The site on this target poses a mixed chemical problem. Greasy side chains on its strands (Leu64, Met66) lie near loop aromatics (Phe57, Tyr80, Phe82), with positive charges close by (Arg85 and Arg109 on strands, Lys35 on a helix). A binder has to cover the grease and also answer the charge. The target is a DUF2147 domain-containing protein from Flavobacteriales, and the binder is a 69-residue miniprotein that meets it with two helices.

The structures are models, and whether a replacement raises, lowers or preserves binding was likewise judged by computation, not by experiment.

Target sequence: MKPLTKHAKKSFILLTLILTVLGTGQIQAQGFSPKDLDGNWTRNDGMMISISGTGTFEEGGNALVMSVGQSGWPASTAHYAFKYREIKYVQGNTWKGINYRHRTETNARVKDGEAIFVMSNDKKSFKASGYTYIKN

Starting binder, the first template: DPNSPEAKALRKRLKKLKAIQKVLIKMFLALHNSPDAGSDEVQDLRAIVVAQMPIVYDMIEETKRQLAQ

Structure prediction before any mutation:
């Protein structure tokens, strides 16, 4: 038996095991799952949102406005309008979604670019669209 | 023309959509405020309700836009 062939089999088996562990231990080994962003959150100006469907909805999760606080959004948007939509898990502690802002001139919510959601290690806060959200 | 058949149909559609939305909001709030709100069963039911809300929201906003034309 050639010494190279024997070592090649051992290296291939070890590499396969490493790739299997890496594949199964991907970003989830960091303690985050797609549904971790789901929940109720309040940002510094008092806007409260309820995030649902991250990691389960085909179209991505949604952030329903629960209370407008001092955000400048009309009170009528509470329980009606969405601050973020199409929220999808990326990797690690990060999600992406579509940001909306309220346009007073048309009394309408308009797309305002992409939001990147970065969750804290303890899962009690995240940052997005220039705000810090604290878990309720 | 605010009296056209098209405008009247759009207002009727808007009224129906807002009625559906009102029911969805009531269901969401009942589940959100439930003593069992943290249970998997209530969370699953709430997620189903919330999944319908953006669909109805988009229909309402589109109907409003068509009425404004």
């Amino acid at each position: 038996m050639k010494p190279l062939t024997k070592h090649a089999k051992k290296s291939f088996i070890l590499l396969t095991l490493i790739l299997t562990v890496l594949g199964t231990g991907q970003i989830q080994a960091q303690g985050f799952s797609p549904k971790d962003l789901d929940g109720n959150w309040t940002r510094n100006d008092g806007m409260m949102i309820s995030i649902s469907g991250t990691g389960t909805f085909e179209e991505g999760g949604n952030a329903l406005v629960m209370s407008v606080g001092q955000s400048g959004w009309p009170a009528s948007t509470a329980h009606y309008a969405f601050k973020y939509r199409e929220i999808k898990y990326v990797q690690g502690n990060t999600w992406k979604g579509i940001n909306y802002r309220h346009r007073t001139e048309t009394n309408a919510r308009v797309k305002d670019g992409e939001a990147i959601f970065v969750m804290s290690n303890d899962k009690k806060s995240f940052k997005a669209s220039g705000y810090t959200y604290i878990k309720n | 023309d605010p009296n056209s058949p098209e405008a009247k149909a759009l207002r009727k559609r808007l009224k129906k959509l807002k009625a559906i939305q009102k029911v969805l909001i009531k269901m969401f709030l009942a589940l959100h405020n439930s003593p069992d709100a943290g249970s998997d069963e209530v969370q699953d039911l709430r997620a189903i309700v919330v999944a319908q809300m953006p669909i109805v929201y988009d229909m309402i906003e589109e109907t409003k836009r068509q009425l404004a034309q």

## Step 1: glutamine at 57

Tyr57 sits on the binder's second helix. It packs against the target's Tyr80, Ala81 and Phe82 and hydrogen-bonds with Arg109. If Y57Q goes into the binder, would the complex be more or less stable?

Much less stable, by prediction, so the template stays as it was. The model finds no placement for Gln57 that can be trusted, so there are no new contacts to read. A likely reason is that glutamine is polar but has no aromatic ring to set against the target's Tyr80 and Phe82.

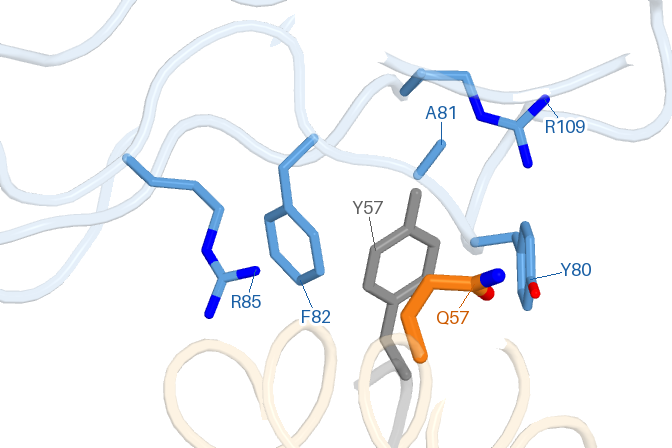
Y57Q laid onto the earlier design's pose, near the target's Tyr80, Phe82 and Arg109, with the old side chain gray, the new one orange and the target's residues blue. Dashes in these pictures mark polar contacts in a single prediction; the discussion ignores those that don't recur across predictions.

## Step 2: arginine at 54, aspartate at 61

Two replacements arrive together on helix 2. Pro54 rests on the target's Phe82. Glu61 hydrogen-bonds with Tyr80 and forms a salt bridge with Arg109. Are P54R and E61D together likely to strengthen binding?

No, they probably weaken it, and by a wide margin; the template is kept. Neither new side chain is placed reliably. Arg54 brings a charge to a spot where proline met an aromatic ring, which may hurt, but the pair can't be separated here.

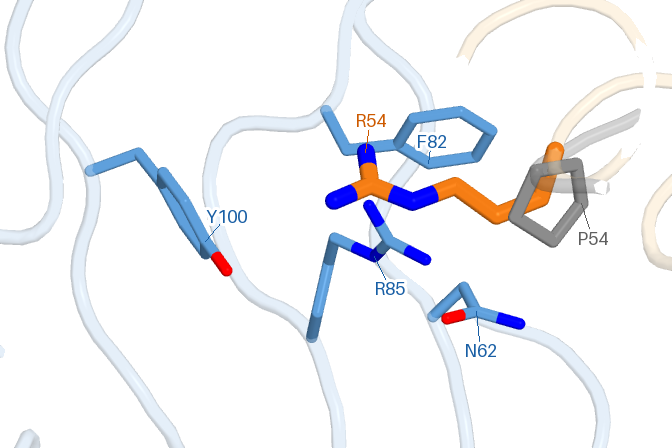
P54R laid onto the earlier design's pose, near the target's Phe82 and Arg85.

## Step 3: leucine at 28

Phe28, on helix 1, packs against the target's Leu64 and Met66. How would binding shift if the binder took on F28L?

It would probably weaken, plainly though not drastically, and the template does not change. The model offers no dependable position for Leu28. Leucine is still greasy but smaller than phenylalanine, so it probably covers less of this patch.

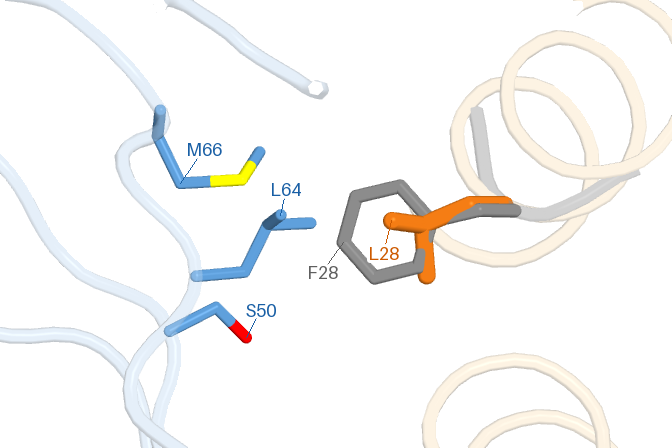
F28L laid onto the earlier design's pose, near the target's Ser50, Leu64 and Met66.

## Step 4: histidine at 57, leucine at 58

Tyr57 is in play again, with its packing on Tyr80, Ala81 and Phe82 and its hydrogen bond with Arg109. Beside it, Asp58 forms a salt bridge with the target's Arg85. Would you expect Y57H with D58L to help this binder engage the target?

No, the pair should hinder engagement severely, so the template carries on unaltered. No reliable contacts emerge for either residue. Leucine has no charge with which to answer Arg85, a plausible part of the loss, though histidine's share is unknown.

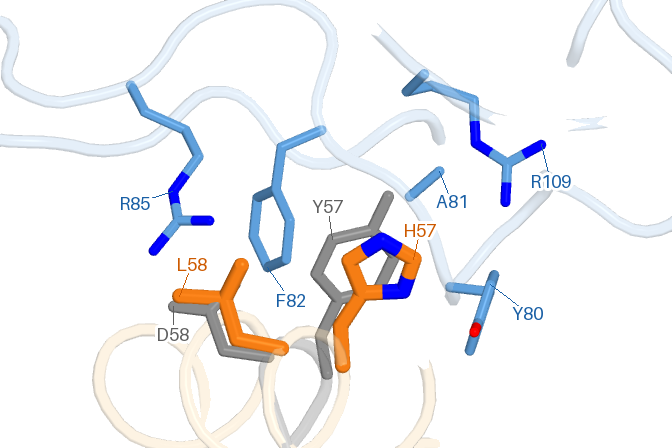
Y57H and D58L laid onto the earlier design's pose, near the target's Tyr80, Phe82, Arg85 and Arg109.

## Step 5: threonine at 32, methionine at 54

His32, on helix 1, packs against the target's Met66, and Pro54 rests on Phe82. What verdict would you give H32T with P54M?

Favourable: predicted binding goes up by a large margin, and the design with Thr32 and Met54 becomes the template. Met54 now packs against Asn62, Phe82 and Arg85, while Thr32 only grazes Asn40. Elsewhere, Ile25 gains packing on Tyr80, whereas Gln21 loses its packing there and Glu61 its hydrogen bond. Methionine's longer, greasy side chain may explain the wider contact at 54, but the two replacements came together, so the gain can't be assigned to either.

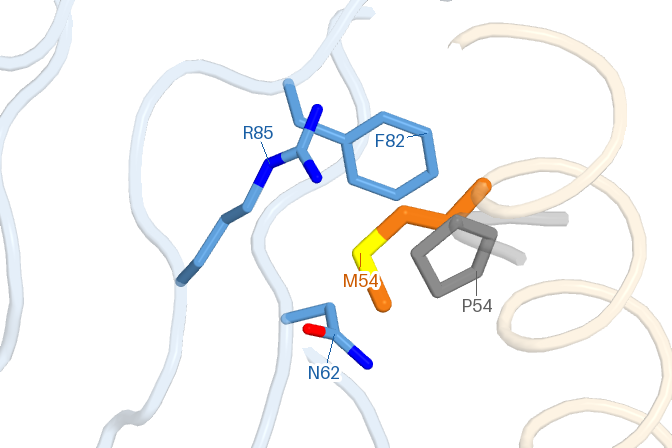
P54M near the target's Asn62, Phe82 and Arg85.

## Step 6: glutamine at 44

In the template, Asp44 at the start of helix 2 forms a salt bridge with the target's Lys35. If D44Q removes that charge, is the complex more or less stable?

About equally stable, by prediction, and the template is retained. Gln44 makes no lasting contact with the target, but the binder's Asp40 now pairs with Lys35 instead. That substitute salt bridge probably offsets the lost one.

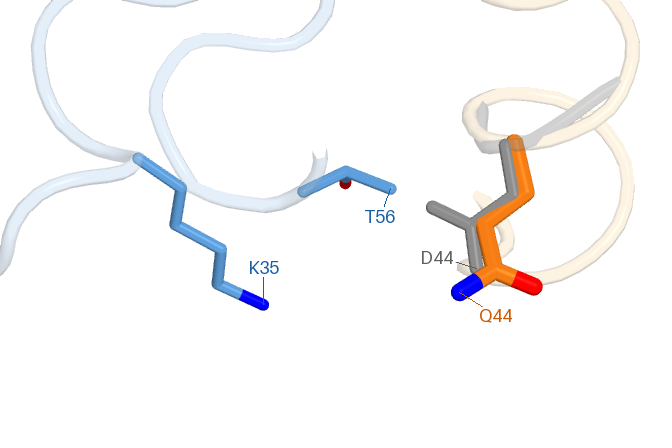
D44Q near the target's Lys35 and Thr56.

## Step 7: valine at 25, isoleucine at 32

Ile25 packs against the target's Tyr80, and Thr32 lightly touches Asn40. Both sit on helix 1. Is I25V with T32I likely to strengthen binding?

Probably not; the prediction is neutral, and the template holds. Val25 still packs against Tyr80, and Ile32 makes only slight contact with Asn40, Ser50 and Met66. Valine is close to isoleucine in character, which fits a flat result, though two small opposing effects could also cancel.

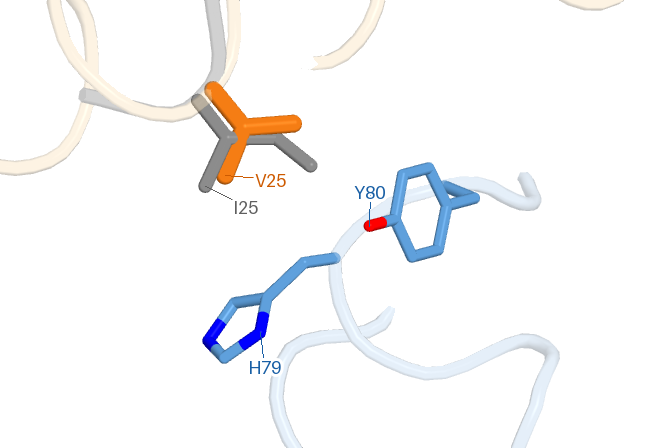
I25V near the target's His79 and Tyr80.

## Step 8: tyrosine at 44, tryptophan at 58

Two acidic residues of helix 2 become aromatic. Asp44 pairs with the target's Lys35, and Asp58 with Arg85. How would binding shift with D44Y and D58W?

It would likely weaken a great deal, so the template stays in place. Neither aromatic settles into a believable position. Two negative charges facing positive partners are gone, a probable cost, but which replacement matters more remains open.

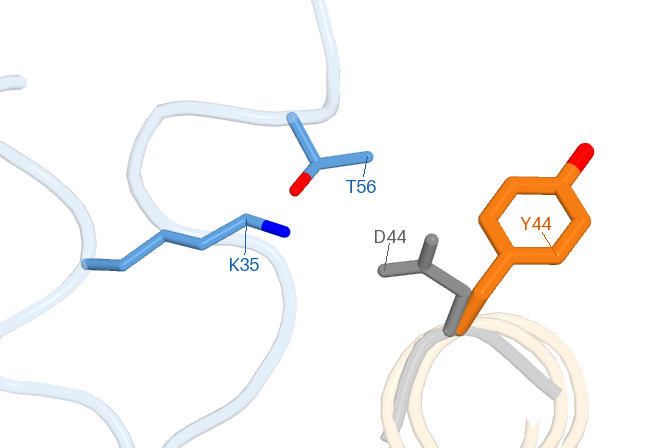
D44Y laid onto the earlier design's pose, near the target's Lys35 and Thr56.

## Step 9: lysine at 57

Tyr57 still packs against Tyr80, Ala81 and Phe82 and hydrogen-bonds with Arg109. Would you expect Y57K to help this binder engage the target?

No, it should hinder engagement strongly, and the template is not updated. Lys57 has no contacts the model can vouch for. Lysine gives up the aromatic ring and adds positive charge near Arg109, which is itself positive, so a poor fit is expected.

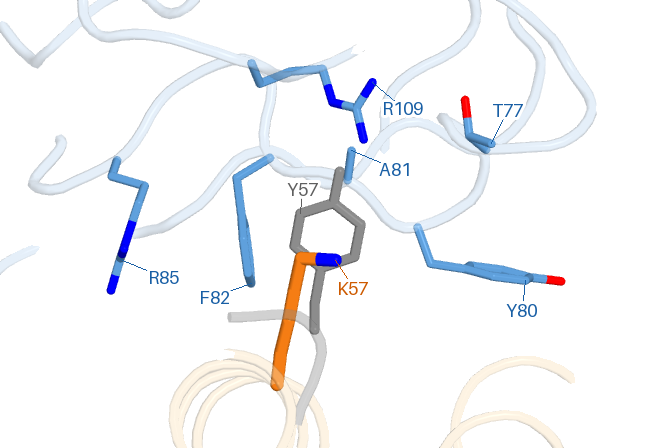
Y57K near the target's Tyr80, Phe82, Arg85 and Arg109.

## Step 10: phenylalanine at 54, lysine at 61

Met54 packs against the target's Asn62, Phe82 and Arg85, and Glu61 forms its salt bridge with Arg109. What verdict would you give M54F with E61K?

Unfavourable: predicted binding drops sharply, and the template survives. Neither new residue has a clear position. Lys61 sets positive charge toward positive Arg109, a likely penalty, but Phe54 changed at the same time and its own effect is hidden.

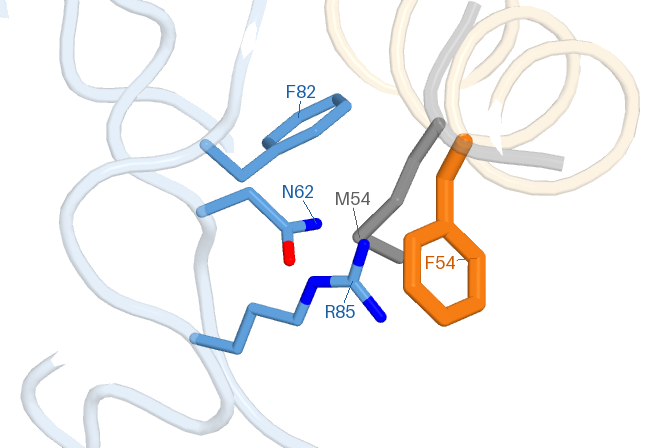
M54F near the target's Asn62, Phe82 and Arg85.

## Step 11: isoleucine at 53

Met53, on helix 2, packs against the target's Leu64 and Tyr80. If M53I goes into the binder, would the complex be more or less stable?

Less stable, by a plain margin in the prediction; the template is unchanged. Ile53 keeps Leu64 but loses Tyr80. Leu29 picks up packing on Tyr80, yet Val50 loses Phe82, and Tyr57 loses both Tyr80 and Ala81. Isoleucine is greasy too, but shorter than methionine, which may be why it misses Tyr80.

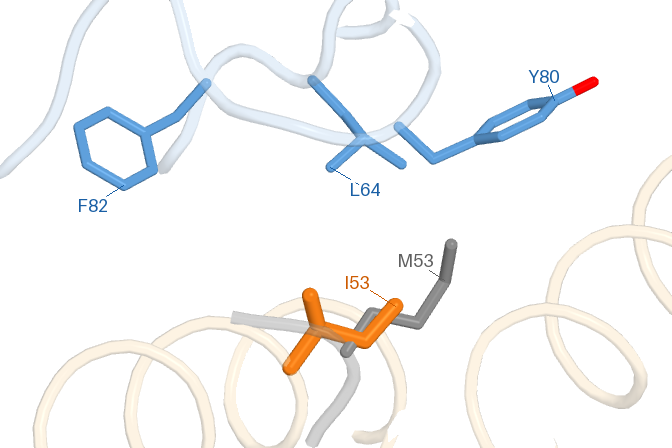
M53I near the target's Leu64, Tyr80 and Phe82.

## Step 12: leucine at 32

Thr32 does little in the template beyond brushing Asn40. Is T32L likely to strengthen binding?

Yes, likely, by a plain margin, and the design with Leu32 becomes the template, still carrying Met54. Leu32 makes light contact with Asn40 and Met66. A greasy side chain suits Met66 better than threonine does, but Ile32 reached Met66 too, alongside I25V, without a predicted gain. The contacts therefore don't fully explain this result.

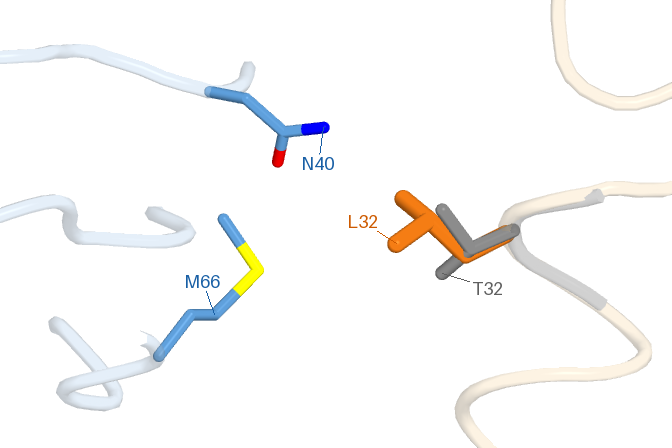
T32L near the target's Asn40 and Met66.

## Step 13: valine at 54, leucine at 57

Met54 covers Asn62, Phe82 and Arg85. Tyr57 packs against Tyr80, Ala81 and Phe82 and hydrogen-bonds with Arg109. How would binding shift with M54V and Y57L?

It would likely weaken severely, so the template remains. No trustworthy contacts appear at either position. Both newcomers are greasy, but leucine can't hydrogen-bond through its side chain as tyrosine does with Arg109. How much valine contributes can't be told.

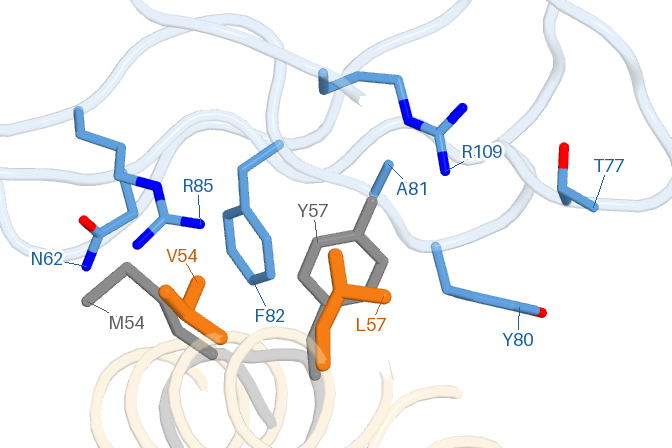
M54V and Y57L laid onto the earlier design's pose, near the target's Asn62, Tyr80, Phe82 and Arg109.

## Step 14: glutamate at 32, glutamine at 57

Leu32 lightly touches Asn40 and Met66, while Tyr57 keeps its packing and its hydrogen bond with Arg109. Would you expect L32E with Y57Q to help this binder engage the target?

No, predicted engagement suffers badly, and the template is preserved. The binder now sits differently on the target. Glu32 hydrogen-bonds with Ser52 and the backbone of Gly53 and packs against Phe57. Gln57 hydrogen-bonds to the backbone of Thr77 and packs against Ala81 and Arg109. These new polar contacts evidently don't make up for what was lost, in which the missing tyrosine ring probably has a part.

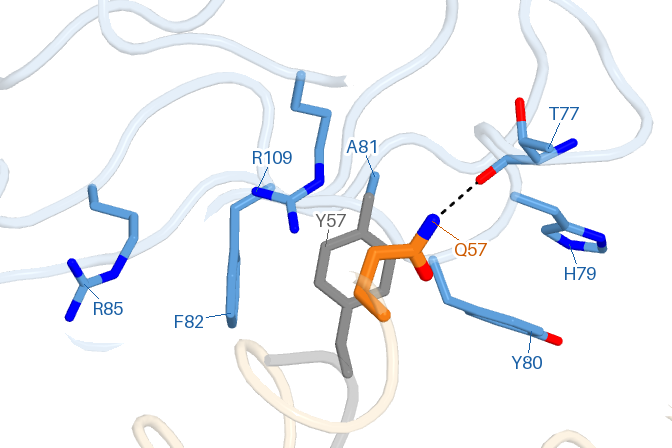
Y57Q near the target's Thr77, Tyr80, Ala81 and Arg109.

## Step 15: arginine at 61

Glu61, near the end of helix 2, forms a salt bridge with the target's Arg109. What verdict would you give E61R?

Unfavourable: predicted binding falls steeply, and the template stands. Arg61 has only a faint touch on Arg109. The replacement swaps an attracting charge for a repelling one, the likely reason for the drop.

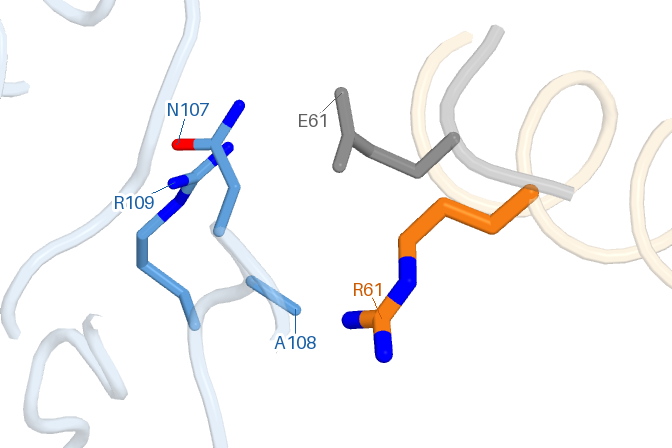
E61R near the target's Asn107, Ala108 and Arg109.

## Step 16: serine at 47

Ala47, on helix 2, packs against the target's Ser52 and Phe57. With A47S, is the complex more or less stable?

Less stable, plainly but not extremely so in the prediction, and the template keeps Ala47. Ser47 still packs against Phe57 but no longer against Ser52. Serine is also more polar than alanine, which may suit the aromatic Phe57 less well.

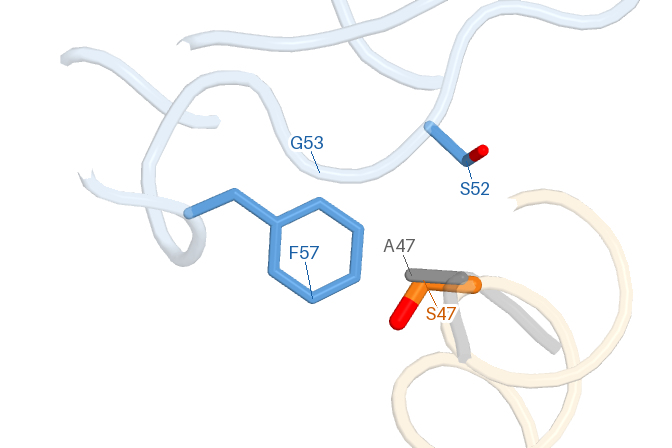
A47S near the target's Ser52, Gly53 and Phe57.

## Step 17: glutamine at 54

Met54 packs against Asn62, Phe82 and Arg85. Is M54Q, on its own, likely to strengthen binding?

No, it probably weakens it greatly, and the template stays. Gln54 has no position worth interpreting. It is similar in length to methionine but polar, so the loss suggests that greasiness matters here.

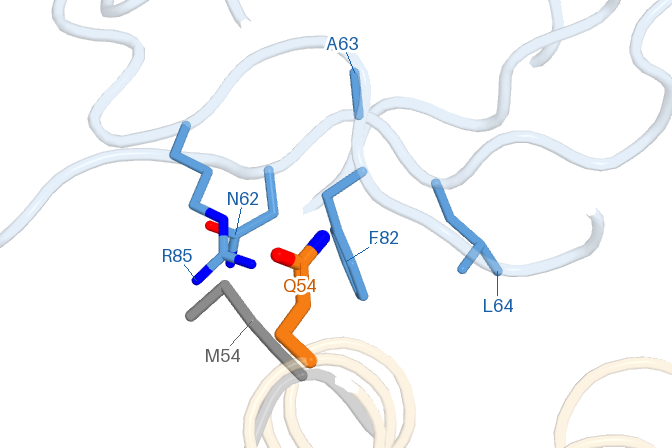
M54Q laid onto the earlier design's pose, near the target's Asn62, Phe82 and Arg85.

## What this target wants from a binder

The best design overall is the one from step 12. It differs from the starting binder by H32L and P54M, and it is predicted to bind far better.

Final binder sequence: DPNSPEAKALRKRLKKLKAIQKVLIKMFLALLNSPDAGSDEVQDLRAIVVAQMMIVYDMIEETKRQLAQ

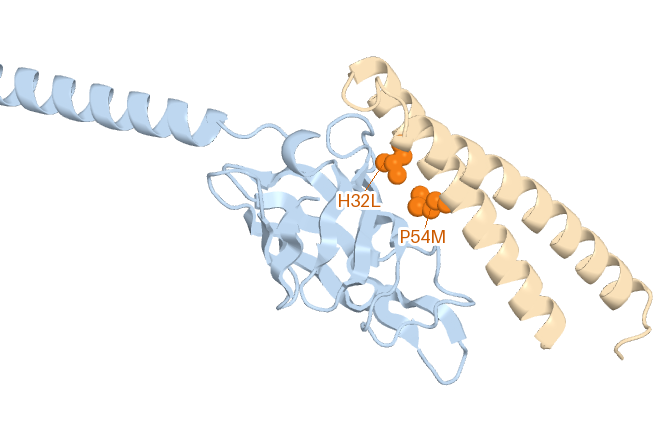
The whole final complex, with the target pale blue, the binder pale orange and the side chains that differ from the start shown as orange spheres.

The predictions favor a greasy core flanked by negative charge. At 57 they favor tyrosine, which combines an aromatic ring with a hydrogen bond to Arg109. Glutamine and lysine each fared far worse alone, as did histidine and leucine in company. At 54 they favor methionine against Phe82 and its neighbors; glutamine alone was far worse, while arginine, phenylalanine and valine failed only in pairs, so their own effects are uncertain.

Phenylalanine at 28 and methionine at 53 are preferred over smaller or shorter greasy residues. Position 47 favors small, nonpolar alanine. Position 32 favors leucine over threonine, for reasons the contacts only partly show.

For charge, keep glutamate at 61 facing Arg109, and avoid arginine there. Aspartate at 58 suits Arg85, though it was replaced only alongside other residues. Position 44 is more forgiving: glutamine was tolerated when Asp40 took over Lys35. Above all, the predictions advise against positive charge near Arg109 and against trading the greasy contacts at 54 for polar ones.